A minibinder against a winged helix-turn-helix regulator

The target is a winged helix-turn-helix transcriptional regulator from an Acidobacteriota bacterium. Its site combines a hydrophobic surface, including F10, L13, M81, F84, F85 and F88, with a charged edge at E16 and R19.

Nothing here is measured: every structure is computed, and every verdict on binding rests on a predicted interface.

Target sequence: MVDRYIERVFMALSDETRRGILVLLEGKERAVGEIVANFHLSQPTISRHLSVLREANLVRDERQGQRVIYRLNGDMLSHSMRDFFGKFQQCREEFREKENAESEEAPAESPGPWARNGAENAGSRPAMVAASAG

The starting binder, 88 residues in five helices, is the initial lead: SSAERKRLEREAFADVLEDAPEEVREYFRRLAREQPELYASIANGFVGIVIVLDGLREPVPPEEIRRRLRRFFRRNWRLLARLAEASQ

The predicted pose of the binder on its target:
């Protein structure tokens, strides 16, 4: 069972309409009607894009009376980038440990730990992390 | 067209990857071969990340995409630099 949240983030950001919605929200939260007004697309089409963004946790919605207000979830994007790039360091650490054990020479210095120790990182690992586990 | 734009984005991503450490290049080579749909999503997704973070208005010329992707990776330097230096 592979964590798919990173795949959802990349897929969500691969579409130009969804990127435009996120850029629009960077400055300010907006009601759905305001978002629709900024595109030459139907409200059902915009609502489908908003659902994709919401499923990727890139936006949050909040009901305020009769309106639904959308805002950017900036923490998710930063978290996804750190998690994705972190796995390359781990793969290299495992390779170096194997080489040092076989050589019996003075050990090479290890790279440092992950750049950031995010609390949520443990539950969301891409398939490459599983392949590189040692 | 949208399909052509996405293809140009993926080409820009691949060009920027040539500057990456060998481990990163090998990862994406394998991904492109074995899971091409996932590779395409990641490539277009990274372009999307820089477009959103920099507030760019589409369409964005491929040369601008390359410059922004390189800047994005440089600005996330701490992680990328450790990968790049360990690979050189």
């Amino acid at each position: 069972m592979v964590d798919r949240y990173i795949e959802r983030v990349f897929m969500a950001l691969s579409d130009e309409t969804r990127r435009g919605i996120l850029v629009l929200l960077e400055g300010k939260e907006r009601a759905v009607g305001e978002i629709v007004a900024n595109f030459h697309l139907s409200q059902p089409t915009i609502s489908r894009h908003l659902s994709v963004l919401r499923e990727a946790n890139l936006v949050r919605d909040e009901r305020q009376g009769q309106r639904v207000i959308y805002r950017l979830n900036g923490d998710m994007l930063s978290h996804s980038m750190r998690d994705f790039f972190g796995k390359f360091q781990q793969c290299r650490e495992e390779f170096r440990e194997k080489e040092n054990a076989e050589s019996e020479e003075a050990p090479a210095e290890s790279p440092g730990p992950w750049a950031r120790n995010g609390a949520e990182n443990a539950g969301s690992r891409p398939a490459m992390v599983a392949a590189s586990a040692g | 067209s949208s399909a052509e734009r996405k293809r140009l984005e993926r080409e820009a991503f691949a060009d920027v990857l040539e500057d990456a450490p060998e481990e990163v290049r090998e990862y994406f080579r394998r991904l492109a071969r074995e899971q091409p749909e996932l590779y395409a999503s990641i490539a277009n997704g990274f372009v999307g990340i820089v477009i959103v973070l920099d507030g760019l208005r589409e369409p964005v010329p491929p040369e601008e995409i390359r410059r922004r992707l390189r800047r994005f990776f440089r600005r996330n330097w701490r992680l990328l630099a450790r990968l790049a230096e360990a690979s050189q």

The first variant combines K6V, N44D, E58T and L79A. Binder K6 grazes target S14, N44 meets target S14 and R19, E58 forms a salt bridge with R19, and L79 rests on target F85. The set is predicted to impair binding severely. The binder shifts, and D44 keeps the old contacts, but the other three positions lose theirs. The missing salt bridge and hydrophobic contact are plausible causes.

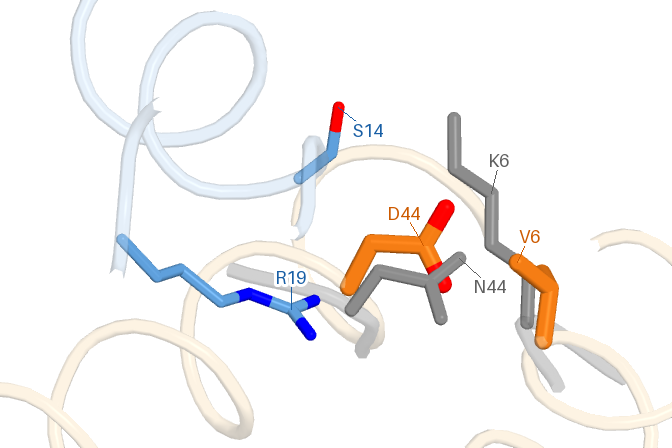
N44D and K6V near target S14 and R19, with old side chains gray, new ones orange and target residues blue. Each close-up shows one of several predicted models, with close polar atoms joined by dashes; only those that persist from model to model count as bonds in the text.

V24R and F46H alter binder residues that lie against target F88 and against target F10 and F84, respectively. The model says they greatly weaken the interface. No reliable binding mode emerges, perhaps because charged and polar groups are poor partners for phenylalanine rings that had nonpolar cover.

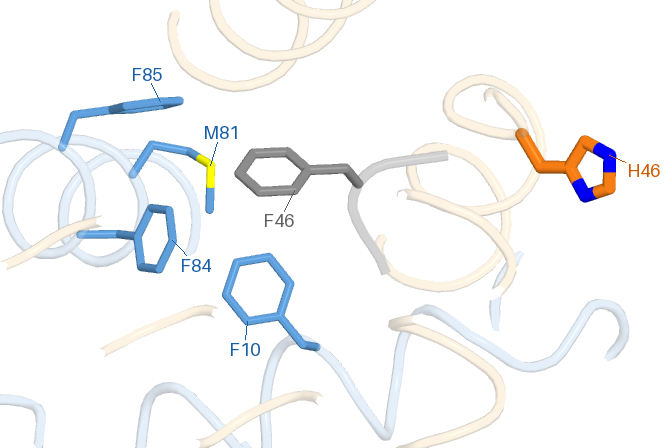
F46H on the earlier pose, with target F10, M81, F84 and F85.

Here G45Q, V47I, G55A and F72Y are examined. Binder G45 brushes target F10, L13 and S14, V47 and G55 graze target R19 and E26, and F72 sits on target M81. Predicted binding is sharply diminished, with no dependable placement. Glutamine may not fit where glycine approaches the target, though any of the four could contribute.

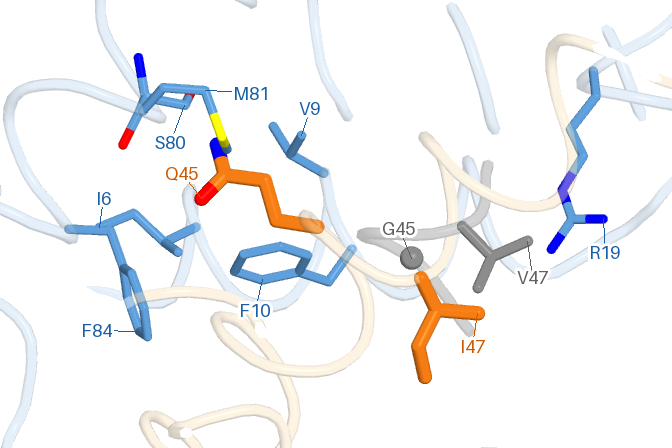
G45Q and V47I on the earlier pose, with target I6, V9, F10, R19, S80, M81 and F84.

V47W and W77Y change a binder residue in helix 3 that skims target R19 and one in helix 5 with no lasting contact. The pair is predicted to improve binding, and this variant becomes the current lead. Neither new residue gains a contact, and as the binder shifts, its I49 leaves target L13 and its V52 leaves target R19. The contacts do not explain the gain.

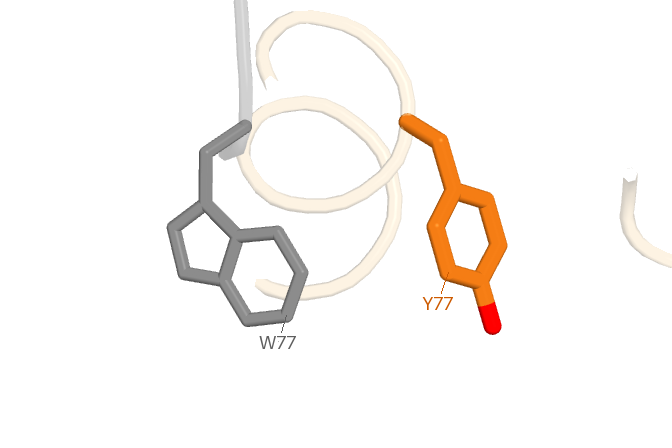
W77Y, with no target residue close enough to draw.

The next variant carries E23D, I42V, F46Y and L53I. In the current lead these positions touch target Q90, F10, the F10/F84/F85 cluster and L77, respectively. The model says the interface is much weaker. D23 hydrogen-bonds to the target's Q90 backbone and V42 retains F10, but Y46 loses F84 and I53 only grazes L77. Looser hydrophobic packing may outweigh the contacts gained in the shifted arrangement.

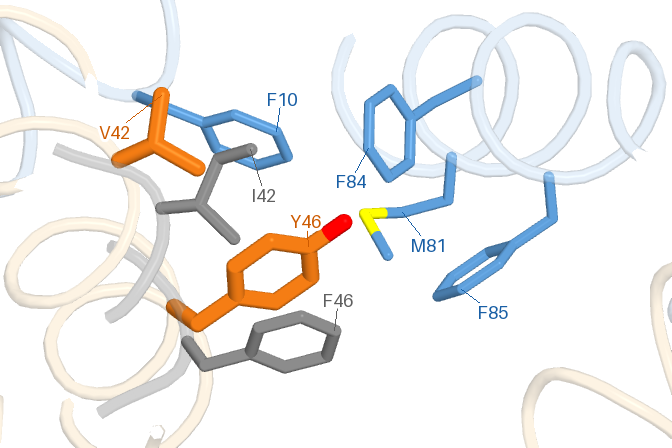
F46Y and I42V with target F10, M81, F84 and F85.

Here A20Q and N76D are examined. Binder A20, in a loop, has no stable partner, while N76 lies on target F85. Predicted binding is enhanced, and this variant becomes the current lead. The binder moves, and neither new residue holds a steady contact, so the reason is unclear.

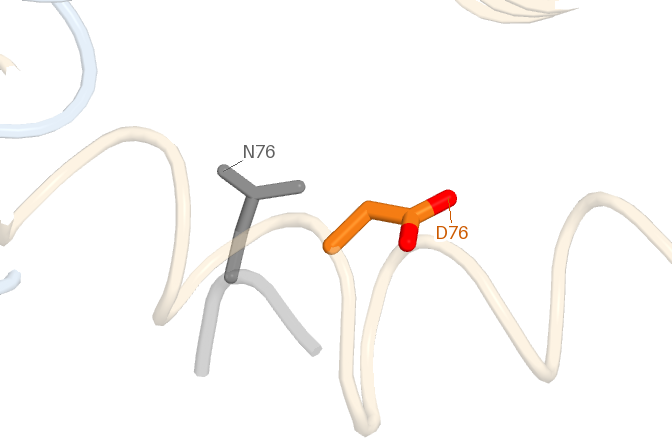
N76D, with no target residue near enough to show.

E9K and D54Y remove two binder acids, E9 paired with target R19 and D54 without a regular partner. They are expected to impair binding greatly. K9 makes no lasting contact, Y54 just reaches target P113, and the displaced binder loses its N44 hydrogen bond to target R19 and its V52 contact with target L22. Reversing a charge beside R19 is a likely contributor.

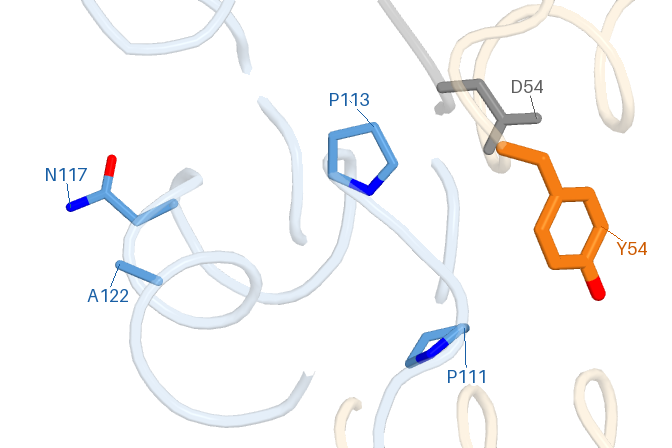
D54Y with target P111, P113, N117 and A122.

E18R, N44W, L53M and R75E come next. Binder E18 and R75 have no steady contacts, N44 meets target S14 and R19, and L53 leans on target W114. The model says the set strengthens the interface, making it the current lead. W44 keeps the S14 contact and the backbone hydrogen bond to R19, while M53 lightly touches target E26, W114, A115 and R116. In the shifted complex, binder K6 hydrogen-bonds to the target's S14 backbone and L80 reaches target M81, although I49 leaves target F10. The benefit may come from this repositioning, but no single mutation can be credited.

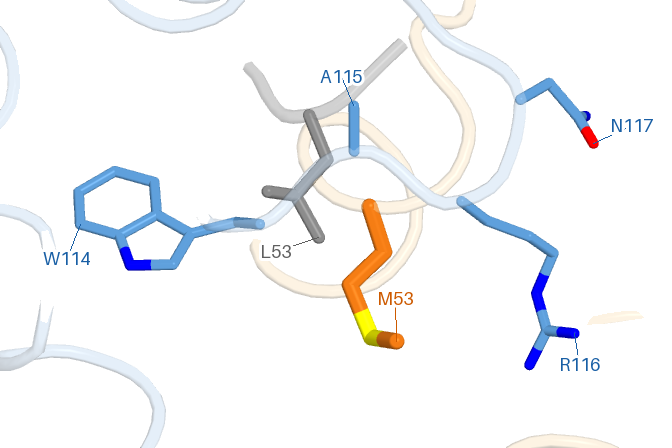
L53M with target W114, A115, R116 and N117.

Here E23R and G48E are examined. Binder E23 lies on target F88 and hydrogen-bonds to the backbone of Q89 and Q90, while G48 skims target L13 and R19. Predicted binding is greatly diminished, and the complex has no trustworthy geometry. Arginine cannot accept hydrogen bonds as a carboxylate does, and glutamate may crowd the glycine's place.

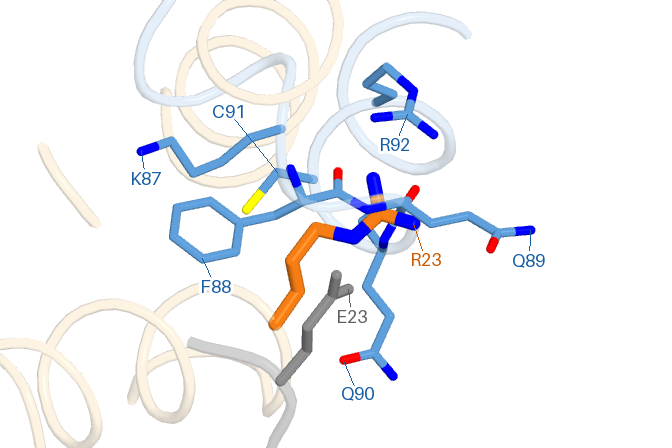
E23R on the earlier pose, with target K87, F88, Q89, Q90, C91 and R92.

P21S, G45A, E58R and Y77R alter binder residues that contact target Q90, the F10/L13/S14 patch, E16 and R19, and F85, respectively. Together they are predicted to impair binding badly, leaving no credible docking. Arginine at 58 would confront target R19 with a like charge, and position 45 may again lack room for a side chain.

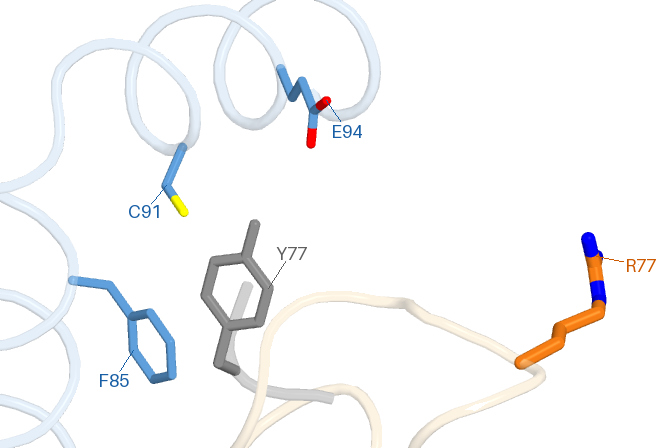
Y77R on the earlier pose, with target F85, C91 and E94.

K6F and E85R replace the binder's hydrogen-bond donor to the target's S14 backbone and its salt-bridge partner for target R82. The model says the interface weakens substantially. F6 has no persistent contact, and R85 only brushes target E99. The two polar links seem worth more than relief from the like charges, target R19 and E99, that lie near the old residues.

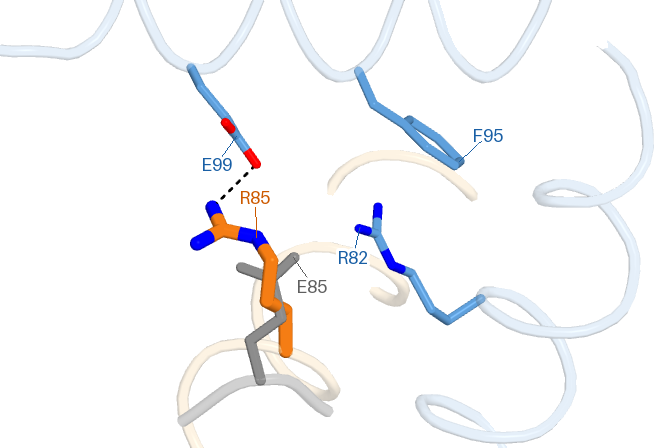
E85R with target R82, F95 and E99.

Here E58A and R82Y are examined. Binder E58 bridges to target R19 beside E16, and binder R82 grazes target F95 and E99. Predicted binding is heavily diminished. Y82 settles on F95, but A58 touches nothing steadily, and the shifted binder gives up contacts through I49, F73 and A81. As with threonine and arginine at 58, losing the carboxylate for R19 is a likely cost.

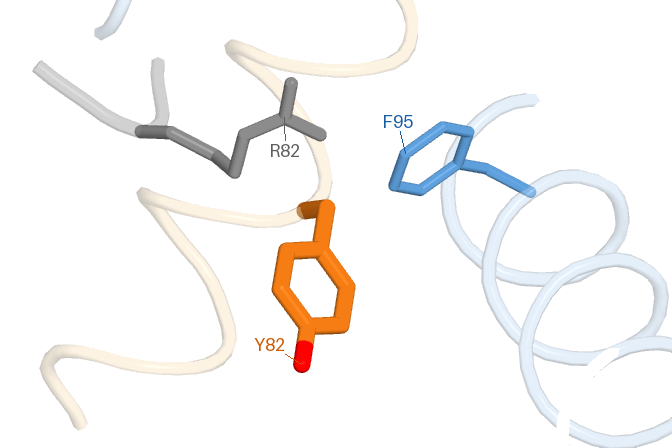
R82Y with target F95.

Y27F, I42A, F73M and Y77E all fall on the hydrophobic face, where binder Y27 covers target F84 and F88, I42 covers target F10, and F73 and Y77 cover target F85. They are expected to impair binding drastically, and no convincing complex forms. Shrinking one contact and stripping two rings from F85, one in exchange for a charge, could account for this.

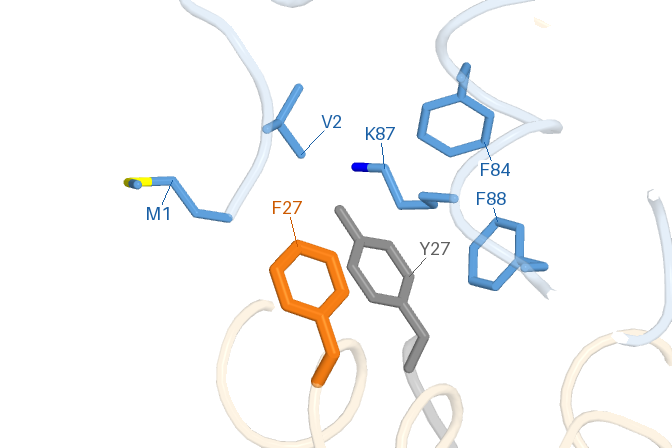
Y27F on the earlier pose, with target M1, V2, F84, K87 and F88.

F46Y and D76N change the binder ring among target F10, F84 and F85 and an aspartate that now pairs with target R116. The model says the interface is far weaker, with no reliable arrangement. Asparagine cannot form that salt bridge, and the recurring losses with tyrosine or histidine at 46 suggest a pocket that dislikes polar atoms, though neither is tested alone.

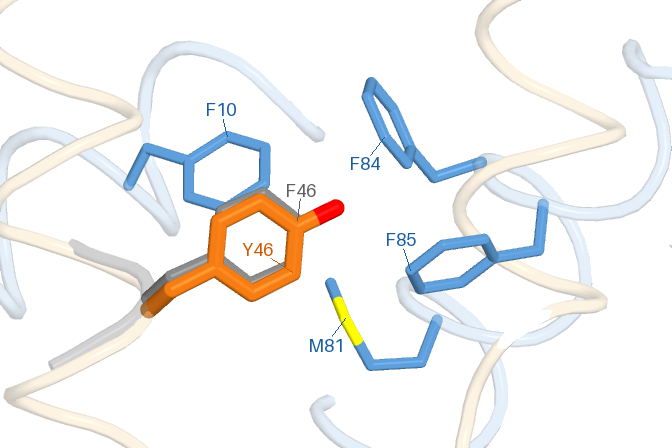
F46Y on the earlier pose, with target F10, M81, F84 and F85.

Here R78M, L80S, R82Y and A84Y are examined, all in helix 5. Binder R78 rests on target F95, L80 on target M81 and A84 on target S78, H79 and R82, while binder R82 skims target F95 and E99. Predicted binding is strongly diminished. M78 keeps F95, but S80 leaves M81, Y82 has no stable contact, and Y84 meets target R82 and R92. Binder E85 also loses its salt bridge, so the bulkier residue at 84 may disturb the helix's close fit.

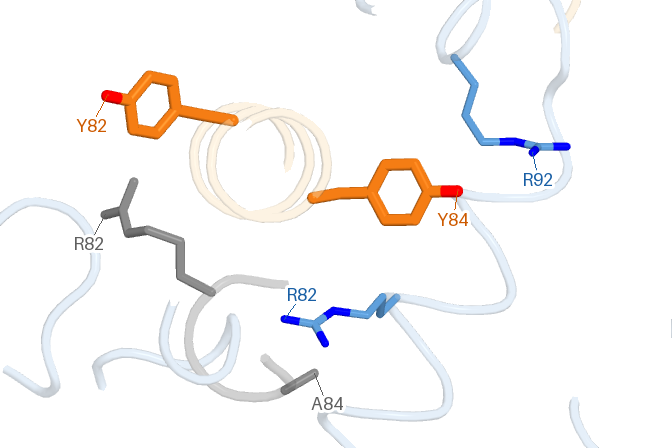
A84Y and R82Y with target R82 and R92.

M53F and A84V enlarge a binder residue that lightly touches target E26 and W114 to R116, and another nestled against target S78, H79 and R82. They are predicted to impair binding considerably. F53 gains target L77, but V84 only grazes S78, and binder A81 parts from target R82. Like tyrosine, valine may be too large for position 84.

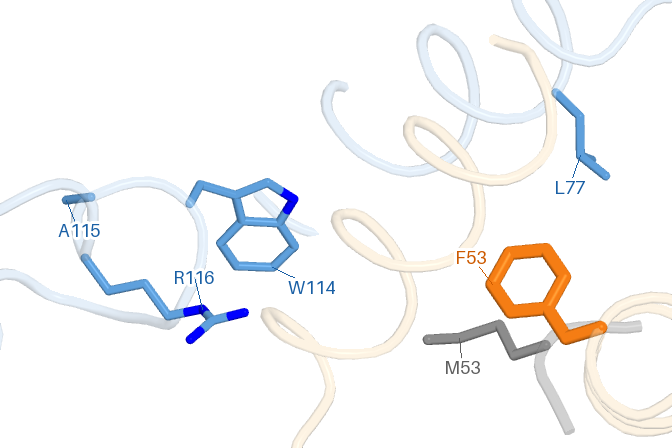
M53F with target L77, W114, A115 and R116.

The best design is therefore the lead carrying E18R, A20Q, N44W, V47W, L53M, R75E, N76D and W77Y. It is predicted to bind far better than the start, with a confidently modelled interface.

Final sequence: SSAERKRLEREAFADVLRDQPEEVREYFRRLAREQPELYASIAWGFWGIVIVMDGLREPVPPEEIRRRLRRFFREDYRLLARLAEASQ

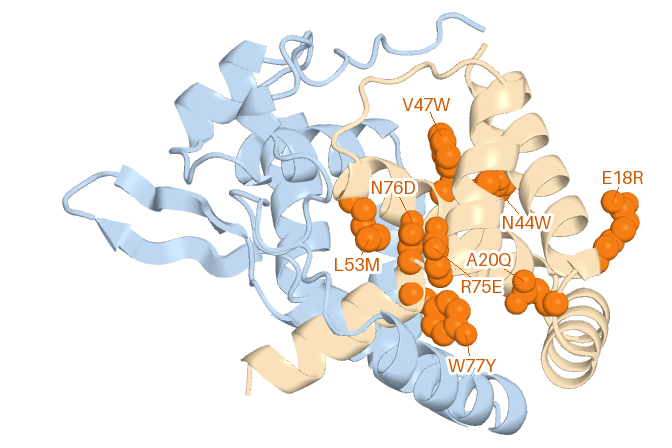
The final complex, with the target pale blue, the binder pale orange and mutated side chains as orange spheres.

Because the mutations come in groups, the lessons for single positions are inferences. The predictions favor a hydrophobic center: binder I42 and F46 on target F10, V24, Y27 and F28 on target F84 and F88, I49 and L80 on target M81, and the rings of F72, F73 and Y77 on target F85. Around it they favor binder acids facing target arginines, with E9 and E58 at R19, E85 at R82, and D54 and D76 at R116, while binder K6 and E23 hydrogen-bond to the target backbone. They favor keeping glycine at binder positions 45 and 48 and alanine at 84. What they disfavor is polarity at 46, charge or smaller side chains in the hydrophobic center, bulk where the helices approach closely, and loss or reversal of the acids that meet the target's arginines.